Substitutions in a minibinder against deoxycytidine triphosphate deaminase

The surface covered by the binder ran from the target's N-terminal strand, across neighbouring strands rich in nonpolar side chains, to a short helix and the loop beyond it. The target was deoxycytidine triphosphate deaminase from the Bacteroidota/Chlorobiota group, and the binder was a 92-residue miniprotein. All structures and outcomes here reflect a computational model's view of the interface, and none was measured in a laboratory.

Target sequence: MHLLSADDTRQRLDGLVHFDTQSSAARDGLDLTVAAVFAFTGPGQLDFGGDEERPAERRRLDPEKRAPDDDYGWWNLDAGSYAVRFNESVELSAGRLALLTPHERLLRTAAHHPVCALRAPREASEALEAVLSVGSAGVHIKENARLSTLLLFEEGG

Starting binder sequence: GDITLDEEDLALFREMAEEFFEKAAESPEAARRFLRELPEDDETGRRVSEFLRRLGRIFLEEIAYFGRDDPEQRQALPRNFKSVMELLLSFR

Here is the predicted structure of the unmutated complex.
Amino acid sequence: MHLLSADDTRQRLDGLVHFDTQSSAARDGLDLTVAAVFAFTGPGQLDFGGDEERPAERRRLDPEKRAPDDDYGWWNLDAGSYAVRFNESVELSAGRLALLTPHERLLRTAAHHPVCALRAPREASEALEAVLSVGSAGVHIKENARLSTLLLFEEGG
Amino acid sequence: GDITLDEEDLALFREMAEEFFEKAAESPEAARRFLRELPEDDETGRRVSEFLRRLGRIFLEEIAYFGRDDPEQRQALPRNFKSVMELLLSFR
């Protein structure tokens, strides 16, 4: 089993905002950046067989600029659950596995998402998303905020 | 940098990860101390210890944050880490 470096992981990702900022000497993965935040507006449906499966209803939230000439806005989130979509995408072929992990910076804001395993096969067109749980104090997330880290693994070694 | 674990390394990693689970169930401080004091007496030990530290740090912040308010929550978080670790070990 081989955990890829940030440089090797870069070659497997599309949509990086700024590689030097998204890489860390203390971590081998690449930090992912927030492209969109969704509120859940209605329940999803799960069954045994899959024929009655329906994703939850959701609404894309608009970020708010703090000053009119700012290039980027903020999602000012109250306590609750949200879907977060990242700018980055990853294709996973046979023999590859990724972990989508919460960034330590996120945990310090009393918000989190679970560690998620991404398995092959995975198409680059599949959106990278996490379900974000926001604590009672809320959290303010700027466009392109680094709140998750992707770790990439290969078989062999 | 890169870390590569062979089958012998993965067997040692499983043993050390199970002890980490036990320490995490005791307290976040016990888990943090365990990661700090991992054996580095040979190259295999150093490589496996480095890998466990990198993965263990991902969950250590969750254990410390959520475990502060609820001891039962502190015990549940090592189960999630254990599930991820079992998946990685099956992947090879």

In the starting model, the binder's short first strand paired with the target's N-terminal strand, while its third and fourth helices lay across the rest of the site. Each variant was made from, and compared with, the best design up to that point, called the incumbent.

Variant 1. Following I58W, the binder was predicted to bind the target more weakly. Binder I58, in the third helix, had rested against target T101. With tryptophan there, the model could not place the binder on the target with confidence. The indole ring may have been too large for the space, although no reliable structure was available to confirm this. The starting design remained the incumbent.

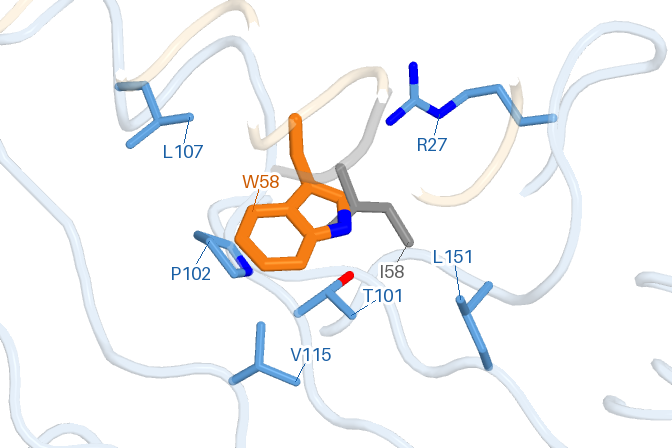
I58W near target T101, P102 and L151, with the old side chain in gray, the new one in orange and target residues in blue. Dashes in these pictures mark polar contacts in a single prediction; the text counts only contacts that most of the models share.

Variant 2. In this binder, I3V+F91M did not appreciably alter predicted binding. Valine at binder position 3 kept the strand's backbone hydrogen bonding to target L3. Binder F91, at the end of the fourth helix, had lain among target M1, G95, R96, L97, F153, E154 and E155, and methionine reached all of these except G95 and R96. A flexible nonpolar side chain could apparently do much of the ring's work, though the pairing obscured each substitution's own effect. Neither was kept.

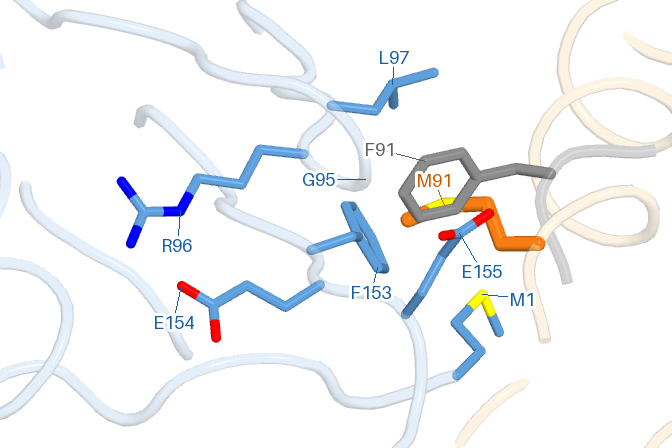
F91M among target M1, G95, R96, L97, F153, E154 and E155.

Variant 3. The D2N+I58V variant probably bound the target about as well as the incumbent, according to the model. Binder D2 had hydrogen-bonded to target H2 and S5, but lay close to the like charge of target D8. Asparagine gave up H2, kept S5 and formed a hydrogen bond with D8. The smaller valine at binder position 58 still met target T101 and also touched P102. Either both substitutions were neutral or their effects cancelled, and the incumbent stood.

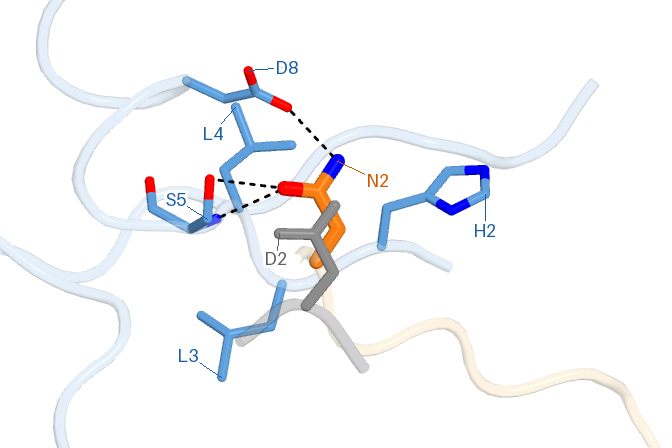
D2N beside target H2, L4, S5 and D8.

Variant 4. F59Y+L87E was expected to weaken the complex with the target. Binder F59 had leaned on target V115, whereas tyrosine found no consistent partner. Binder L87, in the fourth helix, had lain against target L97 and R119. Glutamate formed a salt bridge with R119 and touched A117, but left L97. The new ion pair may have been poor compensation for lost nonpolar contact, although the loss could not be assigned to either position alone. Both substitutions were discarded.

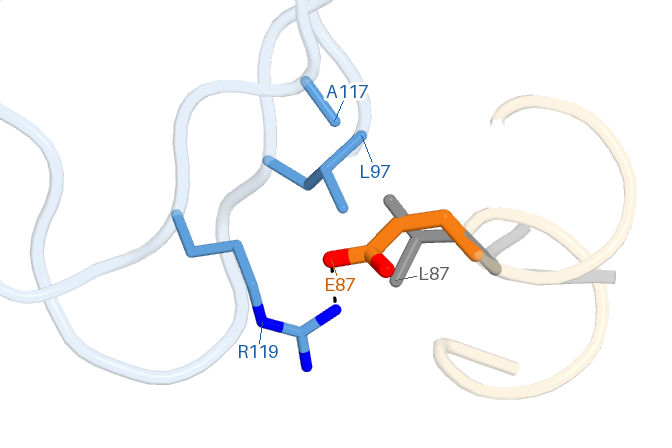
L87E with target L97, A117 and R119.

Variant 5. P78I was predicted to strengthen binding to the target. Neither proline nor isoleucine at this position in the binder's fourth helix made lasting contact with the target. Elsewhere, binder E62 came to rest on target P102, while binder D2 lost its hydrogen bonds to target S5. These shifts offered no clear explanation. Proline lacks a backbone NH and can distort a helix, so its replacement may have helped indirectly. P78I entered the incumbent.

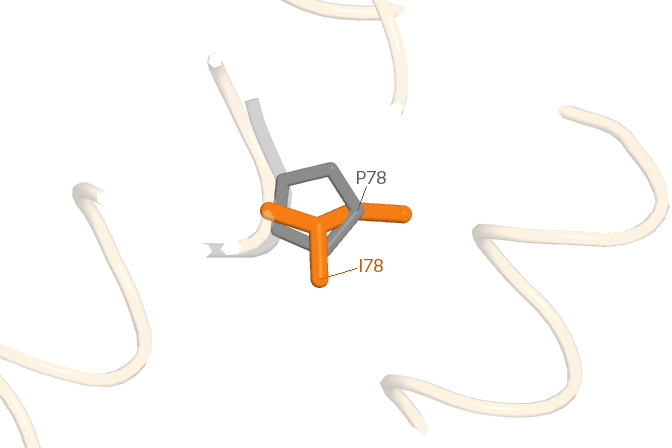
P78I, with no target residue close enough to be drawn.

Variant 6. R54I+Y65F likely made the binder neither tighter nor looser than the incumbent in the prediction. Binder R54 had formed a salt bridge with target D28, which isoleucine exchanged for simple contact with target L3 and D28. Farther along the third helix, binder Y65 had met target L107 and R108, and phenylalanine met L107 and A110. Neither the salt bridge nor the tyrosine hydroxyl appeared indispensable when they were replaced together. The incumbent was unchanged.

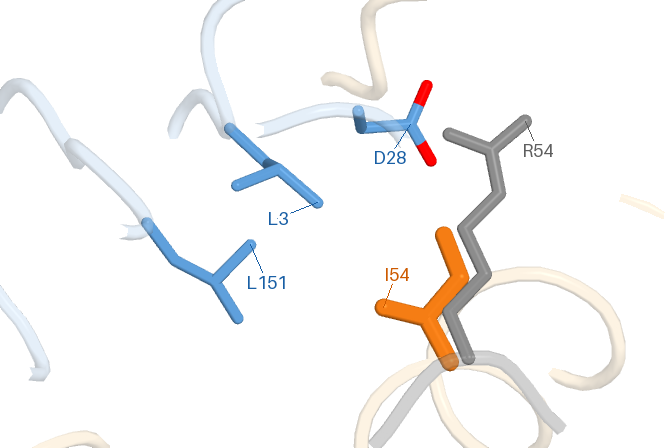
R54I near target L3, D28 and L151.

Variant 7. Following E61N, the modelled binder held the target more strongly. Binder E61, in the third helix, had placed its carboxylate close to that of target E104. The shorter, uncharged asparagine settled against E104 instead, and no other contact changed. Relief of repulsion was the most plausible cause, since an amide can remain polar beside an acid without opposing its charge. E61N was carried forward.

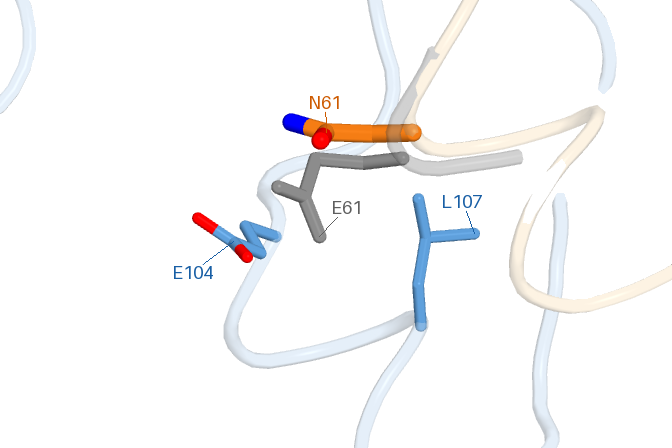
E61N beside target E104 and L107.

Variant 8. In this binder, N80Y reduced predicted binding. Binder N80, in the fourth helix, had only grazed target V115, whereas tyrosine hydrogen-bonded to that residue's backbone. Meanwhile the binder's third helix shifted its contacts: N61 moved from target E104 to L107, Y65 left target R108, and F66 left target L107. Accommodating the ring may have cost the neighbouring helix more than the new hydrogen bond was worth. N80 was retained.

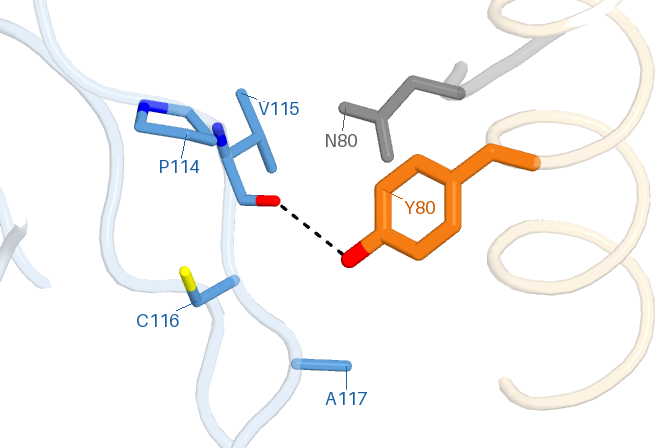
N80Y next to target P114, V115, C116 and A117.

Variant 9. The E62H variant probably bound the target far worse, as computed. Binder E62, in the third helix, had lain against target P102. Histidine only brushed target P102, L107 and H113, and binder F66 lost its contact with target A110. A rigid imidazole may have fitted this spot less well than the flexible glutamate, but the contacts did not fully account for so large a drop. The incumbent kept E62.

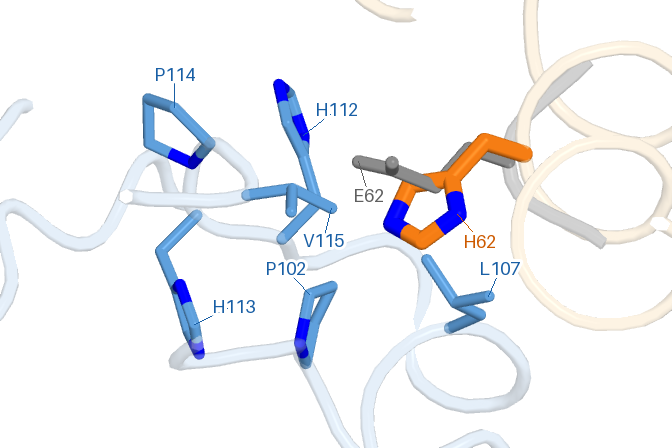
E62H near target P102, L107 and H113.

Variant 10. L5Y was expected to leave the strength of the complex essentially unchanged. Binder L5, in the first strand, had paired with target M1 through the backbone. Tyrosine preserved that pairing and added side-chain contact with M1, while binder D2 shifted its hydrogen bonding from target H2 to S5. Because strand pairing uses main-chain atoms, this position could plausibly accept a larger side chain without profiting from it. L5Y was not adopted.

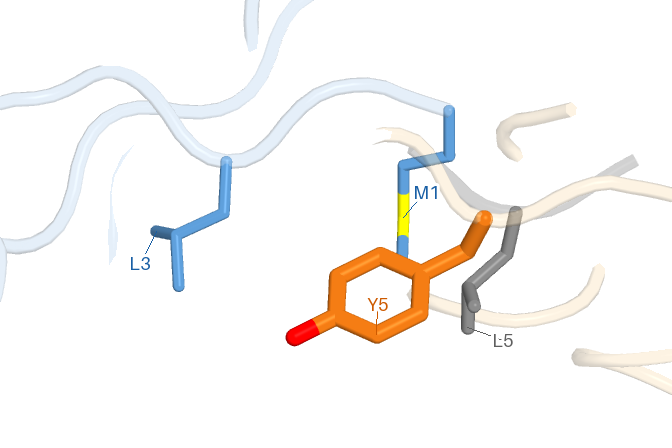
L5Y alongside target M1 and L3.

Variant 11. M16W+F66V strengthened modelled binding to the target. Binder position 16, in the first helix, had no regular contact with the target as either methionine or tryptophan. Binder F66, in the third helix, had touched target L107, A110 and H112, and valine retained only H112. The smaller contact did not itself explain the gain. Tryptophan may have improved the binder's internal packing, or valine may have eased crowding, but neither was tested alone. Both joined the incumbent.

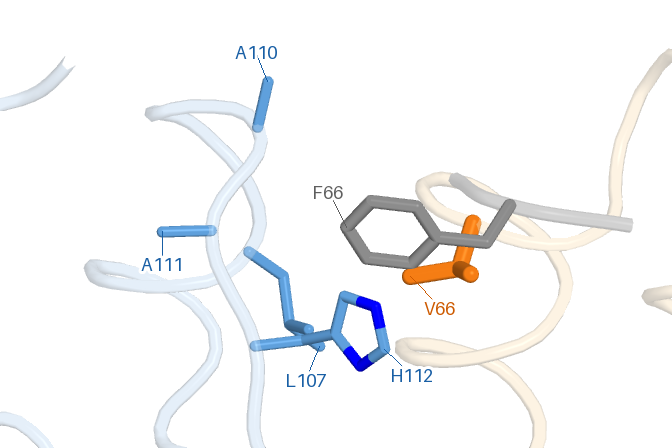
F66V near target L107, A110 and H112.

Variant 12. D2N, now on its own, likely made the binder tighter than the incumbent in the model. The binder's aspartate had hydrogen-bonded to target H2 while sitting near the negative charge of target D8. Asparagine bonded instead to D8 and to both the side chain and backbone of target S5. Nearby, binder T4 gained contact with target H2, binder E50 formed a salt bridge with target R27, and binder R54 bonded to the backbone of target D28. The amide appeared to turn a repulsive neighbour into a partner. In variant 3, any such benefit may have been masked by I58V or by the earlier background. D2N was kept.

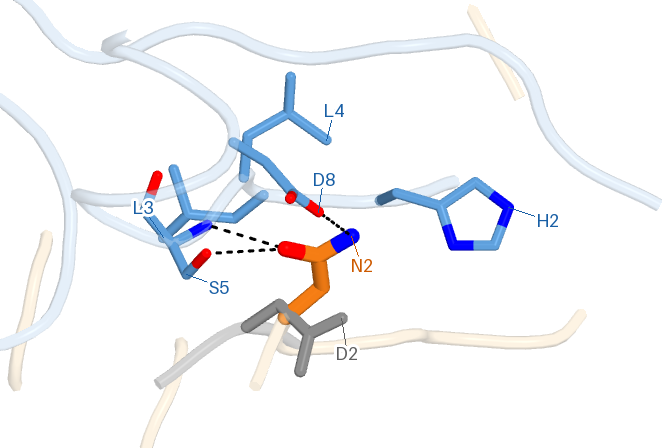
D2N with target H2, L4, S5 and D8.

Variant 13. Following L10K, the binder was predicted to bind about as strongly as before. Binder L10, in the first helix, had been only marginally in touch with target M1, and lysine made no persistent contact. Small changes elsewhere ran both ways: binder I58 gained target L151, for example, while binder F51 lost target L3. The position seemed peripheral enough to tolerate a charge. The incumbent stood.

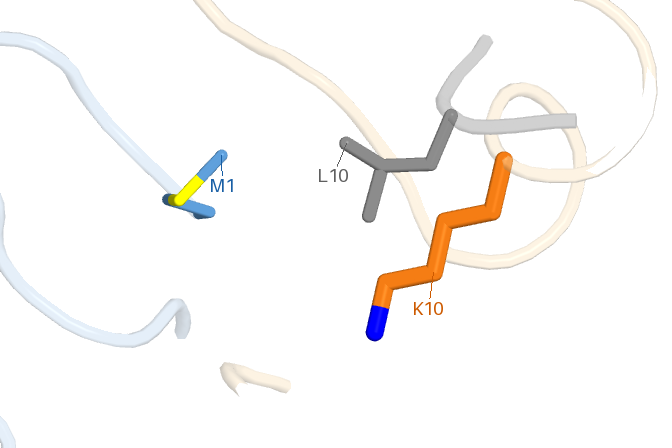
L10K near target M1.

Variant 14. In this binder, F91D sharply reduced computed binding. The ring of binder F91 had filled a site formed by target M1, L97 and F153, together with G95, R96, E154 and E155. Aspartate lost all of this except a glancing contact with E155. A short acid could not cover the nonpolar surface, and it was presumably unwelcome near the target's glutamates as well. This reading agreed with the tolerance of methionine in variant 2. F91 was retained.

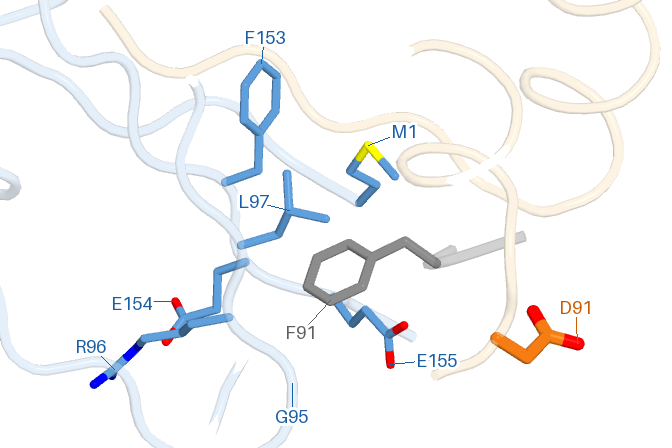
F91D among target M1, L97, F153, E154 and E155.

Variant 15. The I3V variant probably bound the target less well, by prediction. Binder I3 had both paired with the backbone of target L3 and made side-chain contact with it. Valine, shorter by one carbon, kept only the backbone pairing, and binder R54 lost its hydrogen bond to target D28. The design that tolerated I3V+F91M in variant 2 had lacked this side-chain contact, so it may have had less to lose. I3 stayed in the incumbent.

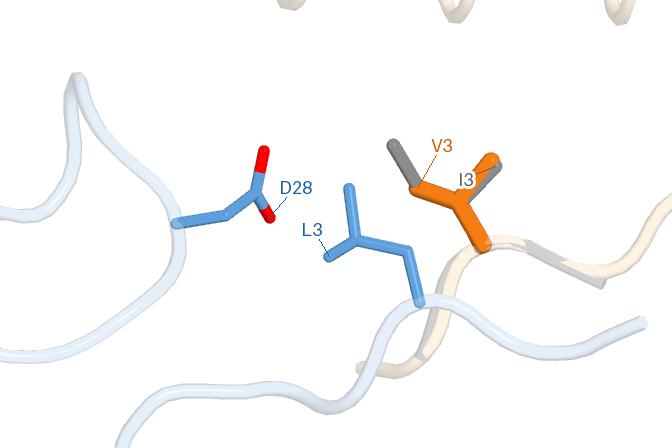
I3V beside target L3 and D28.

Variant 16. G1W+F91Y was expected to weaken the complex greatly. At the binder's N-terminus, glycine had skimmed target S5 and D28, and tryptophan merely skimmed target L3. Tyrosine at binder position 91 kept target M1, G95, L97 and E155 but lost R96, F153 and E154. The binder's first strand also loosened, with N2 losing a hydrogen bond to target S5, I3 its side-chain contact with target L3, and L5 its backbone pairing with target M1. The bulky terminus, the added hydroxyl or both could have been responsible. Neither was carried forward.

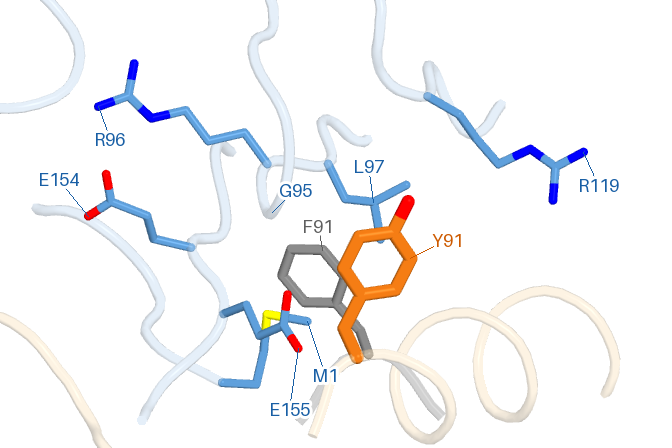
F91Y among target M1, G95, R96, L97, E154 and E155.

Variant 17. G1S+V84I left predicted binding about as it was. Serine at binder position 1 stayed in faint contact with target S5 but no longer reached D28. Binder V84, in the fourth helix, had rested on target L99, and isoleucine extended the contact to target V115. These modest increases in size appeared to be accommodated without advantage, and the incumbent was unchanged.

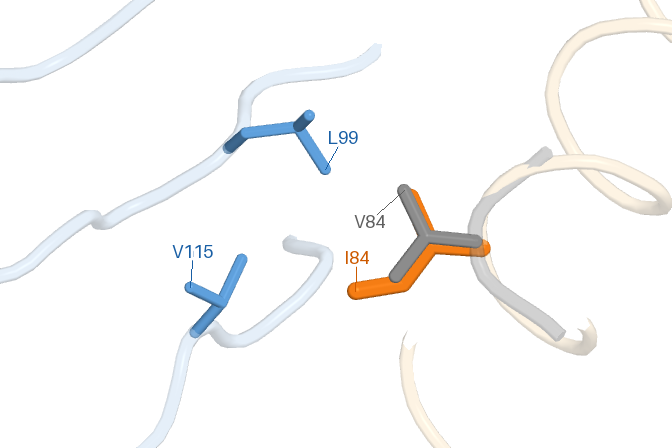
V84I against target L99 and V115.

The best design overall was variant 12, which carried D2N+M16W+E61N+F66V+P78I. It was predicted to bind far better than the starting design, and its interface was modelled with confidence.

Final binder sequence: GNITLDEEDLALFREWAEEFFEKAAESPEAARRFLRELPEDDETGRRVSEFLRRLGRIFLNEIAYVGRDDPEQRQALIRNFKSVMELLLSFR

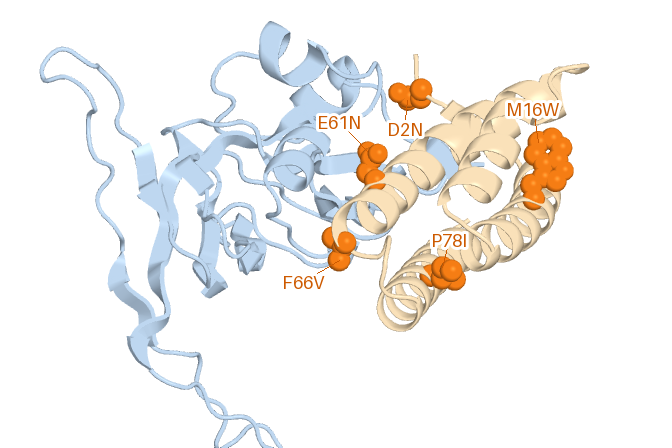
The whole final complex, with the target in pale blue, the binder in pale orange and side chains that differ from the start as orange spheres.

Taken together, the predictions favored a binder that paired with the target's N-terminal strand and covered the adjacent nonpolar surface. Binder positions 3 and 5 supplied the backbone pairing with target L3 and M1, and isoleucine was preferred to valine at position 3. Binder F51, V84, L87, L88 and F91 covered target M1, L3, L97, L99 and F153, although F51 and L88 were never varied. Position 91 called for a large nonpolar side chain, with phenylalanine retained and methionine tolerated in a paired substitution.

Beside target D8 and E104, the predictions favored asparagine over an acid at binder positions 2 and 61. This was a local preference, since binder E62 was much preferred to histidine against target P102. Position 58 suited a compact aliphatic residue next to target T101. Isoleucine at 78 was also favored, as was tryptophan at 16 together with valine at 66, for reasons the contacts left open.

The substitutions to avoid, by prediction, were aspartate at 91, histidine at 62, tryptophan at 58 and tyrosine at 80, along with the pairs G1W+F91Y and F59Y+L87E. A new hydrogen bond or salt bridge did not ensure a predicted gain when existing packing was lost with it.